# Nanobody variants against bacterial glycine cleavage system H protein

An exposed helical leucine near the C-terminus of the target, bacterial glycine cleavage system H protein, offered the starting nanobody both a hydrophobic side chain and a backbone open to hydrogen bonding. All structures and binding outcomes here came from computational prediction, and none was measured experimentally.

Target sequence: MKFTDSHEWIEIESNQTGIVGVSIFAQKELGDVVYVELPTIGKQVNEGQEVAVLESTKAAADVYSPVSGTIIAVNEMLNKAPELINQSPEKDGWIFKIGLSNPAELDLLMDSTEYQAMLNGA

Starting nanobody: EVQLVESGGGLVQPGRSLTLSCAASGSTLSGYYVGWYRQAPGKQRELVAAIVAEFPRYADSVKGRFTISRDNAKNSIYLQMNSLRPEDTALYYCARPGDSNGGKKYWGQGTQVTVSS

The two are predicted to dock like this:
Amino acid sequence: MKFTDSHEWIEIESNQTGIVGVSIFAQKELGDVVYVELPTIGKQVNEGQEVAVLESTKAAADVYSPVSGTIIAVNEMLNKAPELINQSPEKDGWIFKIGLSNPAELDLLMDSTEYQAMLNGA
Amino acid sequence: EVQLVESGGGLVQPGRSLTLSCAASGSTLSGYYVGWYRQAPGKQRELVAAIVAEFPRYADSVKGRFTISRDNAKNSIYLQMNSLRPEDTALYYCARPGDSNGGKKYWGQGTQVTVSS
Repeated sequence: MKFTDSHEWIEIESNQTGIVGVSIFAQKELGDVVYVELPTIGKQVNEGQEVAVLESTKAAADVYSPVSGTIIAVNEMLNKAPELINQSPEKDGWIFKIGLSNPAELDLLMDSTEYQAMLNGA
Repeated sequence: EVQLVESGGGLVQPGRSLTLSCAASGSTLSGYYVGWYRQAPGKQRELVAAIVAEFPRYADSVKGRFTISRDNAKNSIYLQMNSLRPEDTALYYCARPGDSNGGKKYWGQGTQVTVSS
């Protein structure tokens, strides 16, 4: 699992496909999620581009793509149960899947140790 | 107010070196994932180098030639650029993560680097 500086995670599946969500830290800061604006399947996105929106009772937050690629799936359960992002942020609360167009971008992301160091130093 | 100010850009010949500086005010840079980005005309902005705590990372195109460093006492980050090539020509920005989850990054105004004979 790799992490961004904006608190997204990516986990690589086979065939250069990544699963993306927000970290445990991110959902704690955001609060109770009540709505998710999911991306359109087939959309091409660049690394760092806004892809989805999480709305809590307190605020809205953009979800940025960790990598460049094409959106190939979305977690439609979030339409019925957006609280999965709070309950299982790094597992069942995944938001979208992306087909990587530039796998080298993963080398710029943080591993768990580096991400934890950022959280503790901030 | 958080402000980031880049400096050190210029016109240089291929093979030469430059050092870029990014000084922050209104916030410390320590503890953050901070990075250098570049944007050539007509191209997308790309991450070139970043540092979190003591862990640097680099884009493949600059590995071995560029070095990022941080000086917490001066609240600054630096980019040492060696063996410069014409394709390194770009407007170089430093950036810090936004304060809130999903918030926009803080960006500097950029410093121009032009590599040409």

Numbering runs sequentially along each chain rather than by an antibody scheme. The leucine, target L108, lay against binder L47 and R57, while other binder residues reached target D5, A26, M110, E114 and M118. Each mutant was compared with the parent sequence, meaning the best design up to that point.

## The CDR loops and the acidic target residues

The first mutant combined S30T and R57V. In CDR1, S30 had grazed target G121. In CDR2, R57 had rested on target L108, hydrogen-bonded to the backbone of L108 and L109, and formed a salt bridge with E114. The result was a large predicted loss, with no reliable binding pose. Valine cannot make those polar contacts, a plausible cause, although the two changes were not separated.

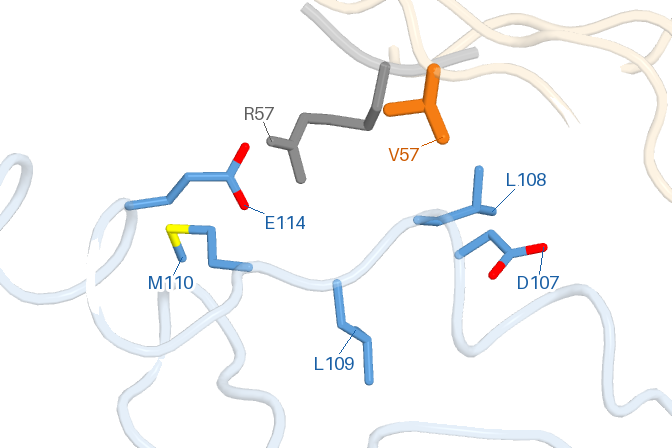
R57V beside target L108, L109 and E114, with the old side chain in gray, the new one in orange and target residues in blue. Dashes in these pictures mark polar contacts in a single prediction; the text counts only contacts that most of the models share.

P97D and N101R altered CDR3, where P97 had leaned on target D5 and N101 had touched target A26 and hydrogen-bonded to its backbone. A large predicted loss followed, and the nanobody could not be placed confidently. The aspartate may have repelled target D5, or the arginine may have fitted poorly near target A26.

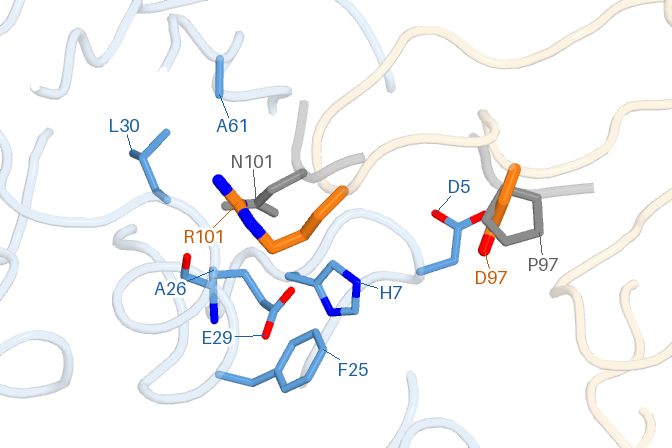
P97D and N101R with target D5, A26, E29 and L30.

In CDR2, A53F and F55R replaced an alanine that scarcely reached target A117 and a phenylalanine that lay against target E114. The pair produced a severe predicted loss. No dependable complex emerged, despite a positive charge being offered near the glutamate. Crowding by the new ring at position 53 was one possible reason.

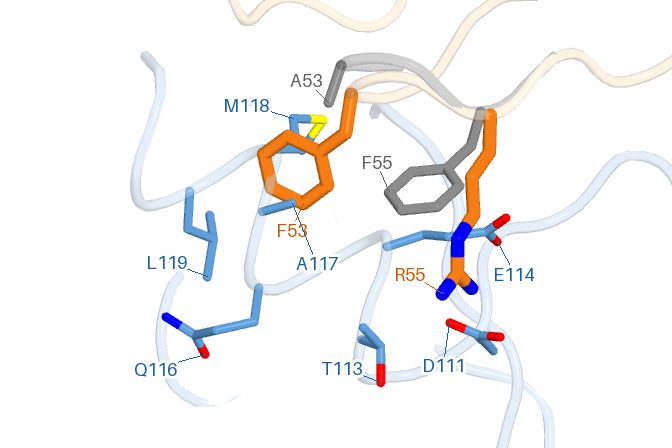
A53F and F55R laid onto the parent's pose, near target E114, A117 and M118.

A53L enlarged the same alanine, while R57H replaced the arginine that engaged target L108, L109 and E114. The predicted loss was again large, and the pose uncertain. Histidine, shorter and mostly uncharged, probably could not stand in for arginine, though added bulk at position 53 may also have interfered.

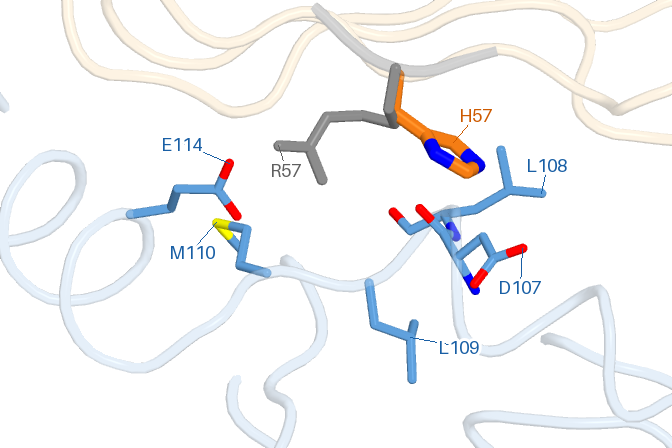
R57H laid onto the parent's pose, beside target L108, L109 and E114.

## Around target L108 and A26

Y58F removed the hydroxyl from a CDR2 tyrosine that only brushed target L108. This gave a predicted gain, and the mutant became the parent sequence. F58 remained just as marginal to the interface, so the contacts did not explain the improvement.

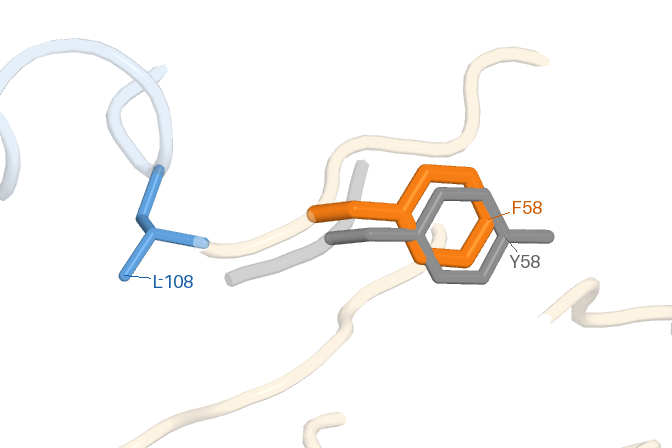
Y58F next to target L108.

R57L and N101Y together replaced the arginine salt-bridged to target E114 and the asparagine on target A26. The predicted gain was large, and both changes were carried forward. L57 kept only the packing against target L108, whereas Y101 spread across target H7, A26, E29, L30 and A61. Binder Y33 traded its hydrogen bond to target L108 for contact with M118, and binder P97 and K104 lost their respective contacts with target D5 and E50. Broader coverage of a partly hydrophobic patch by Y101 was a likely benefit, but neither change was made alone.

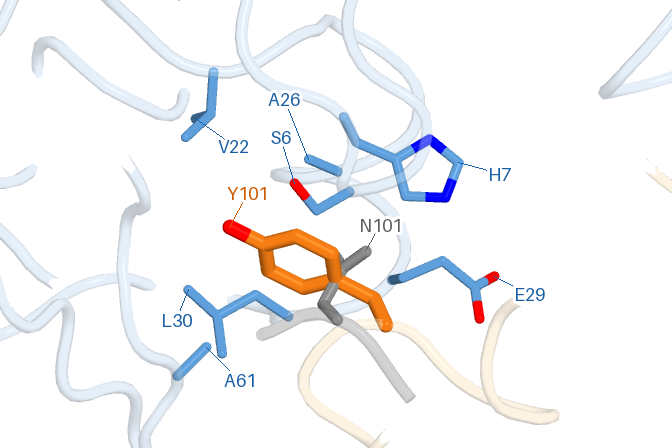
N101Y among target H7, A26, E29, L30 and A61.

Y101V put a smaller side chain in place of the ring covering that patch. Predicted binding was essentially unchanged, and the parent sequence kept Y101. Valine held target A26, E29 and L30 but not H7 or A61, while binder G102 gained a backbone hydrogen bond to target Y64, among other shifts. Nonpolar contact with this smaller area may have been sufficient.

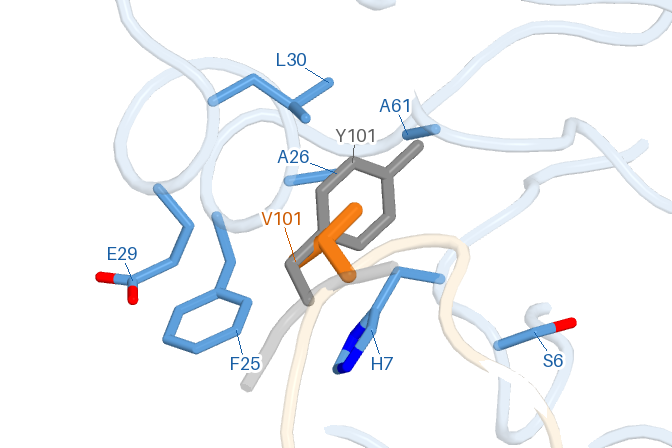
Y101V with target H7, A26, E29, L30 and A61.

L57V shortened the binder leucine resting on target L108. That single change caused a large predicted loss and left no credible pose. Since leucine and arginine were both accommodated, the position seemed to need reach more than charge, and valine's branching near the backbone may also have fitted badly.

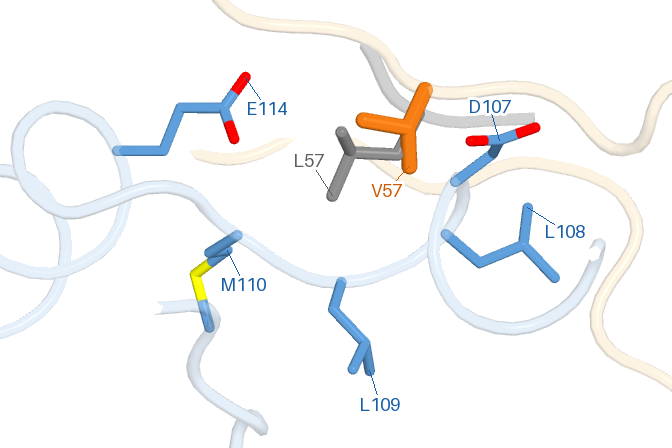
L57V near target L108, L109 and E114.

## CDR1, CDR2 and the target's C-terminal region

G31S and A59S introduced two serines. G31 had skirted target A117, M118, G121 and A122, and A59 had sat against target L108. The mutant showed a predicted loss. S31 nevertheless touched target G121 and hydrogen-bonded to the backbone of G121 and A122, while S59 kept the L108 contact. The new bonds may not have repaid the cost of desolvating hydroxyls or giving up glycine's backbone freedom.

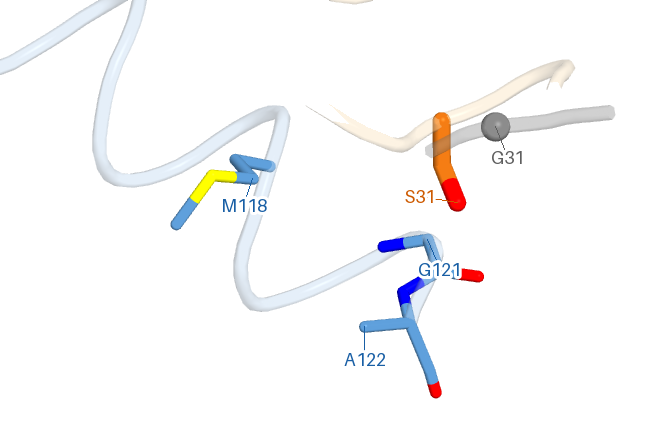
G31S beside target M118, G121 and A122.

Y33G removed the CDR1 ring that lay across target D5, M110 and M118. Predicted binding suffered a large loss, with no trustworthy pose. Glycine presumably left the two methionines poorly covered and may have loosened the loop.

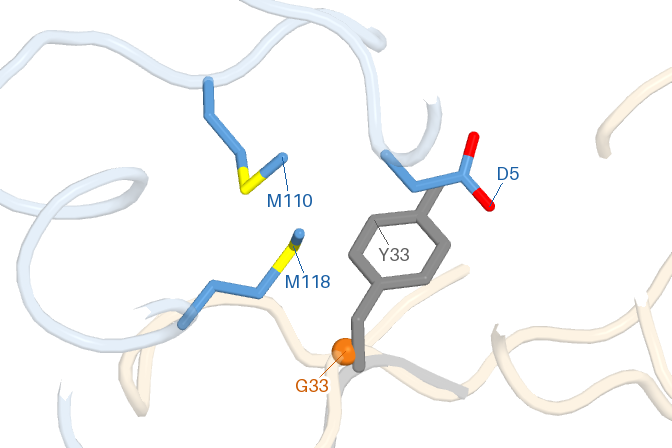
Y33G laid onto the parent's pose, with target D5, M110 and M118.

L57R and F58M replaced the leucine on target L108 and the phenylalanine at the fringe of target D107 and L108. The prediction showed neither gain nor loss, so the parent sequence stood. R57 kept the L108 packing and recovered its bonds to the target L109 backbone and E114, while M58 made little contact. Either both changes were neutral or their effects offset each other.

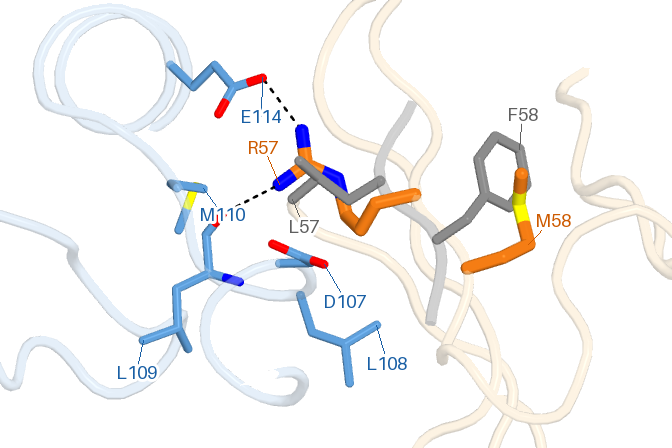
L57R and F58M near target D107, L108, L109 and E114.

## Around target D5, M110 and E114

Y33R and P97S changed the tyrosine on target D5, M110 and M118 and a proline that now only grazed D5. They brought a large predicted loss, and no convincing complex formed. Losing the aromatic ring and proline's rigidity together may have outweighed any attraction between arginine and target D5.

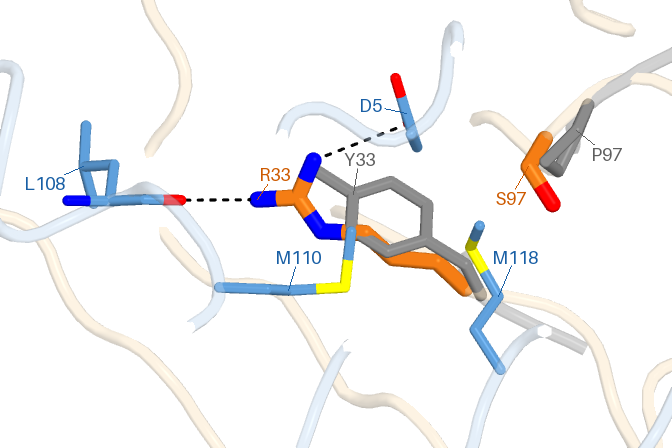
Y33R and P97S with target D5, L108, M110 and M118.

K105D reversed the charge of the CDR3 lysine that formed a salt bridge with target D5. The outcome was a large predicted loss without a reliable pose, probably because an attractive pair had become a repulsive one.

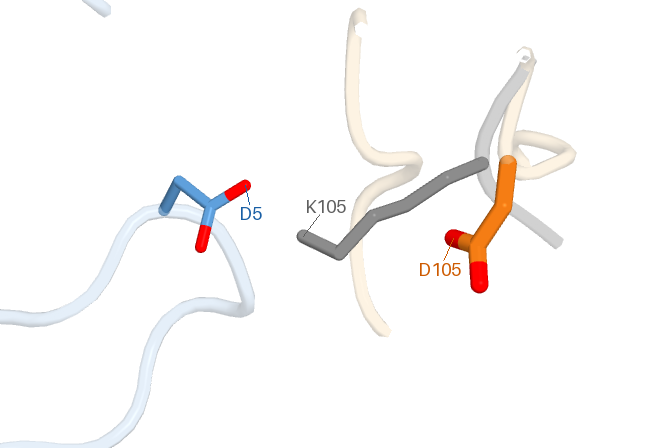
K105D laid onto the parent's pose, next to target D5.

Y33R was then paired with L57R, replacing the ring on target D5, M110 and M118 and the leucine on target L108. This mutant registered a predicted loss. R33 kept all three contacts and hydrogen-bonded to the target L108 backbone. R57 bonded to the backbone of target D107 and L109 and formed salt bridges with D111 and E114, but also approached the positively charged target K2. That repulsion, or a poorer match between R33 and the methionines, may have outweighed the extra bonds.

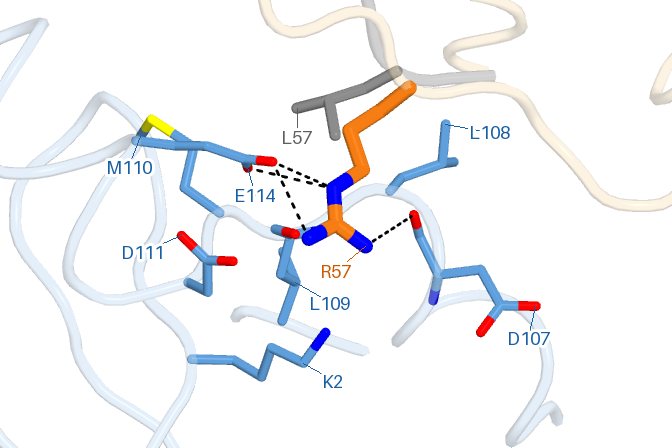
L57R among target K2, D107, L109, D111 and E114.

F55V and L57R replaced the ring lying on target E114 and A117 and the leucine on target L108. A predicted gain made this mutant the parent sequence. V55 hardly reached target E114, while R57 formed a salt bridge with it, lay against L108 and hydrogen-bonded to the L109 backbone. Binder Y33 regained its bond to target L108 but left M118, and binder Y101 added a backbone hydrogen bond with target E29. Because L57R had brought no gain alongside F58M, the smaller residue at position 55 may have helped the arginine, although F55V was never tested alone.

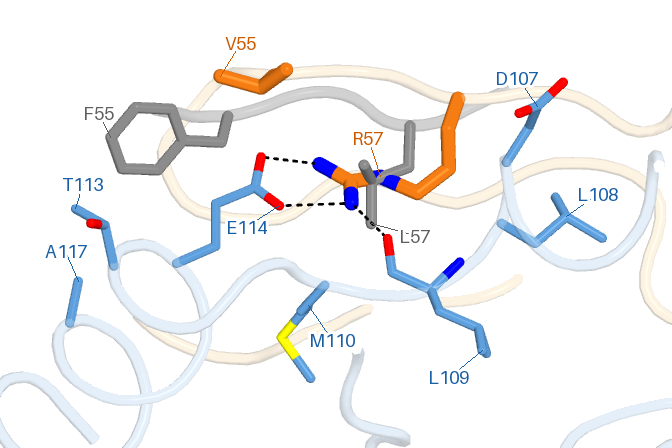
F55V and L57R with target L108, L109, E114 and A117.

Y33L substituted an aliphatic side chain for the tyrosine that contacted target D5 and M110 and hydrogen-bonded to the L108 backbone. The predicted loss was large, and the binding pose could not be established. Hydrophobicity alone appeared insufficient, since leucine lacks tyrosine's length, flat ring and polar tip.

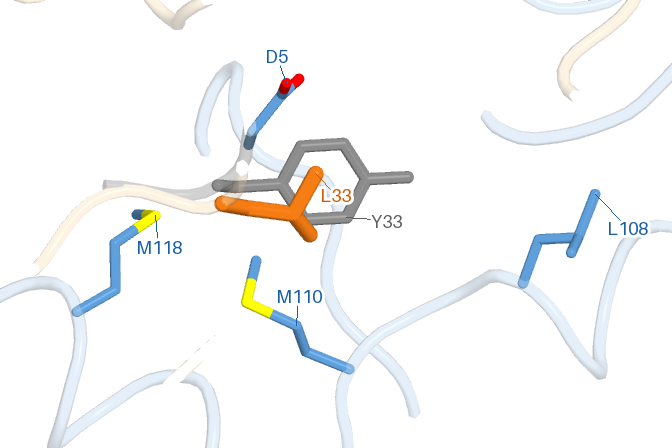
Y33L beside target D5, L108, M110 and M118.

## The whole interface

The best design overall carried F55V, Y58F and N101Y, with arginine restored at position 57. It showed a large predicted gain over the starting nanobody and had a confidently modelled interface.

Final nanobody: EVQLVESGGGLVQPGRSLTLSCAASGSTLSGYYVGWYRQAPGKQRELVAAIVAEVPRFADSVKGRFTISRDNAKNSIYLQMNSLRPEDTALYYCARPGDSYGGKKYWGQGTQVTVSS

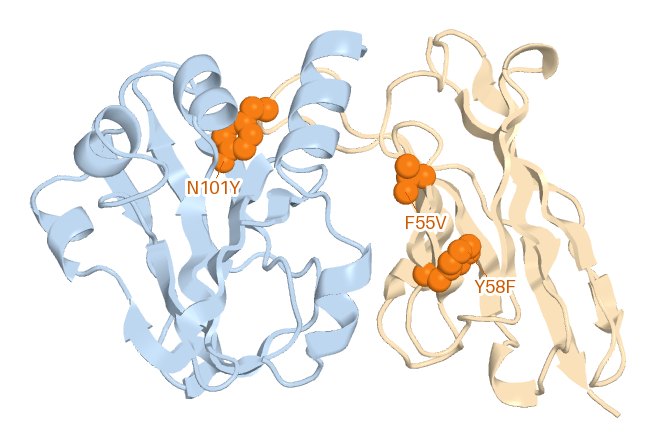
The final complex, with the target in pale blue, the binder in pale orange and the side chains of F55V, Y58F and N101Y as orange spheres.

The predictions favored an interface carried by binder positions 33, 57, 101 and 105. Position 33 did best with tyrosine, covering target D5 and M110 and reaching the L108 backbone. Position 57 called for a side chain long enough to rest on target L108, either leucine or arginine, the latter also pairing with E114. Position 101 suited tyrosine or valine against target A26, E29 and L30, and position 105 suited lysine opposite target D5. At the margins, the predictions preferred phenylalanine to tyrosine at binder position 58, and valine at 55 when combined with R57.

They disfavored glycine or leucine at binder position 33, valine at 57 and aspartate at 105. Arginine at 33, bulky residues at 53, replacements for P97 and serines at 31 and 59 also accompanied predicted losses, but were tested only in paired changes, so the case for avoiding each was less certain.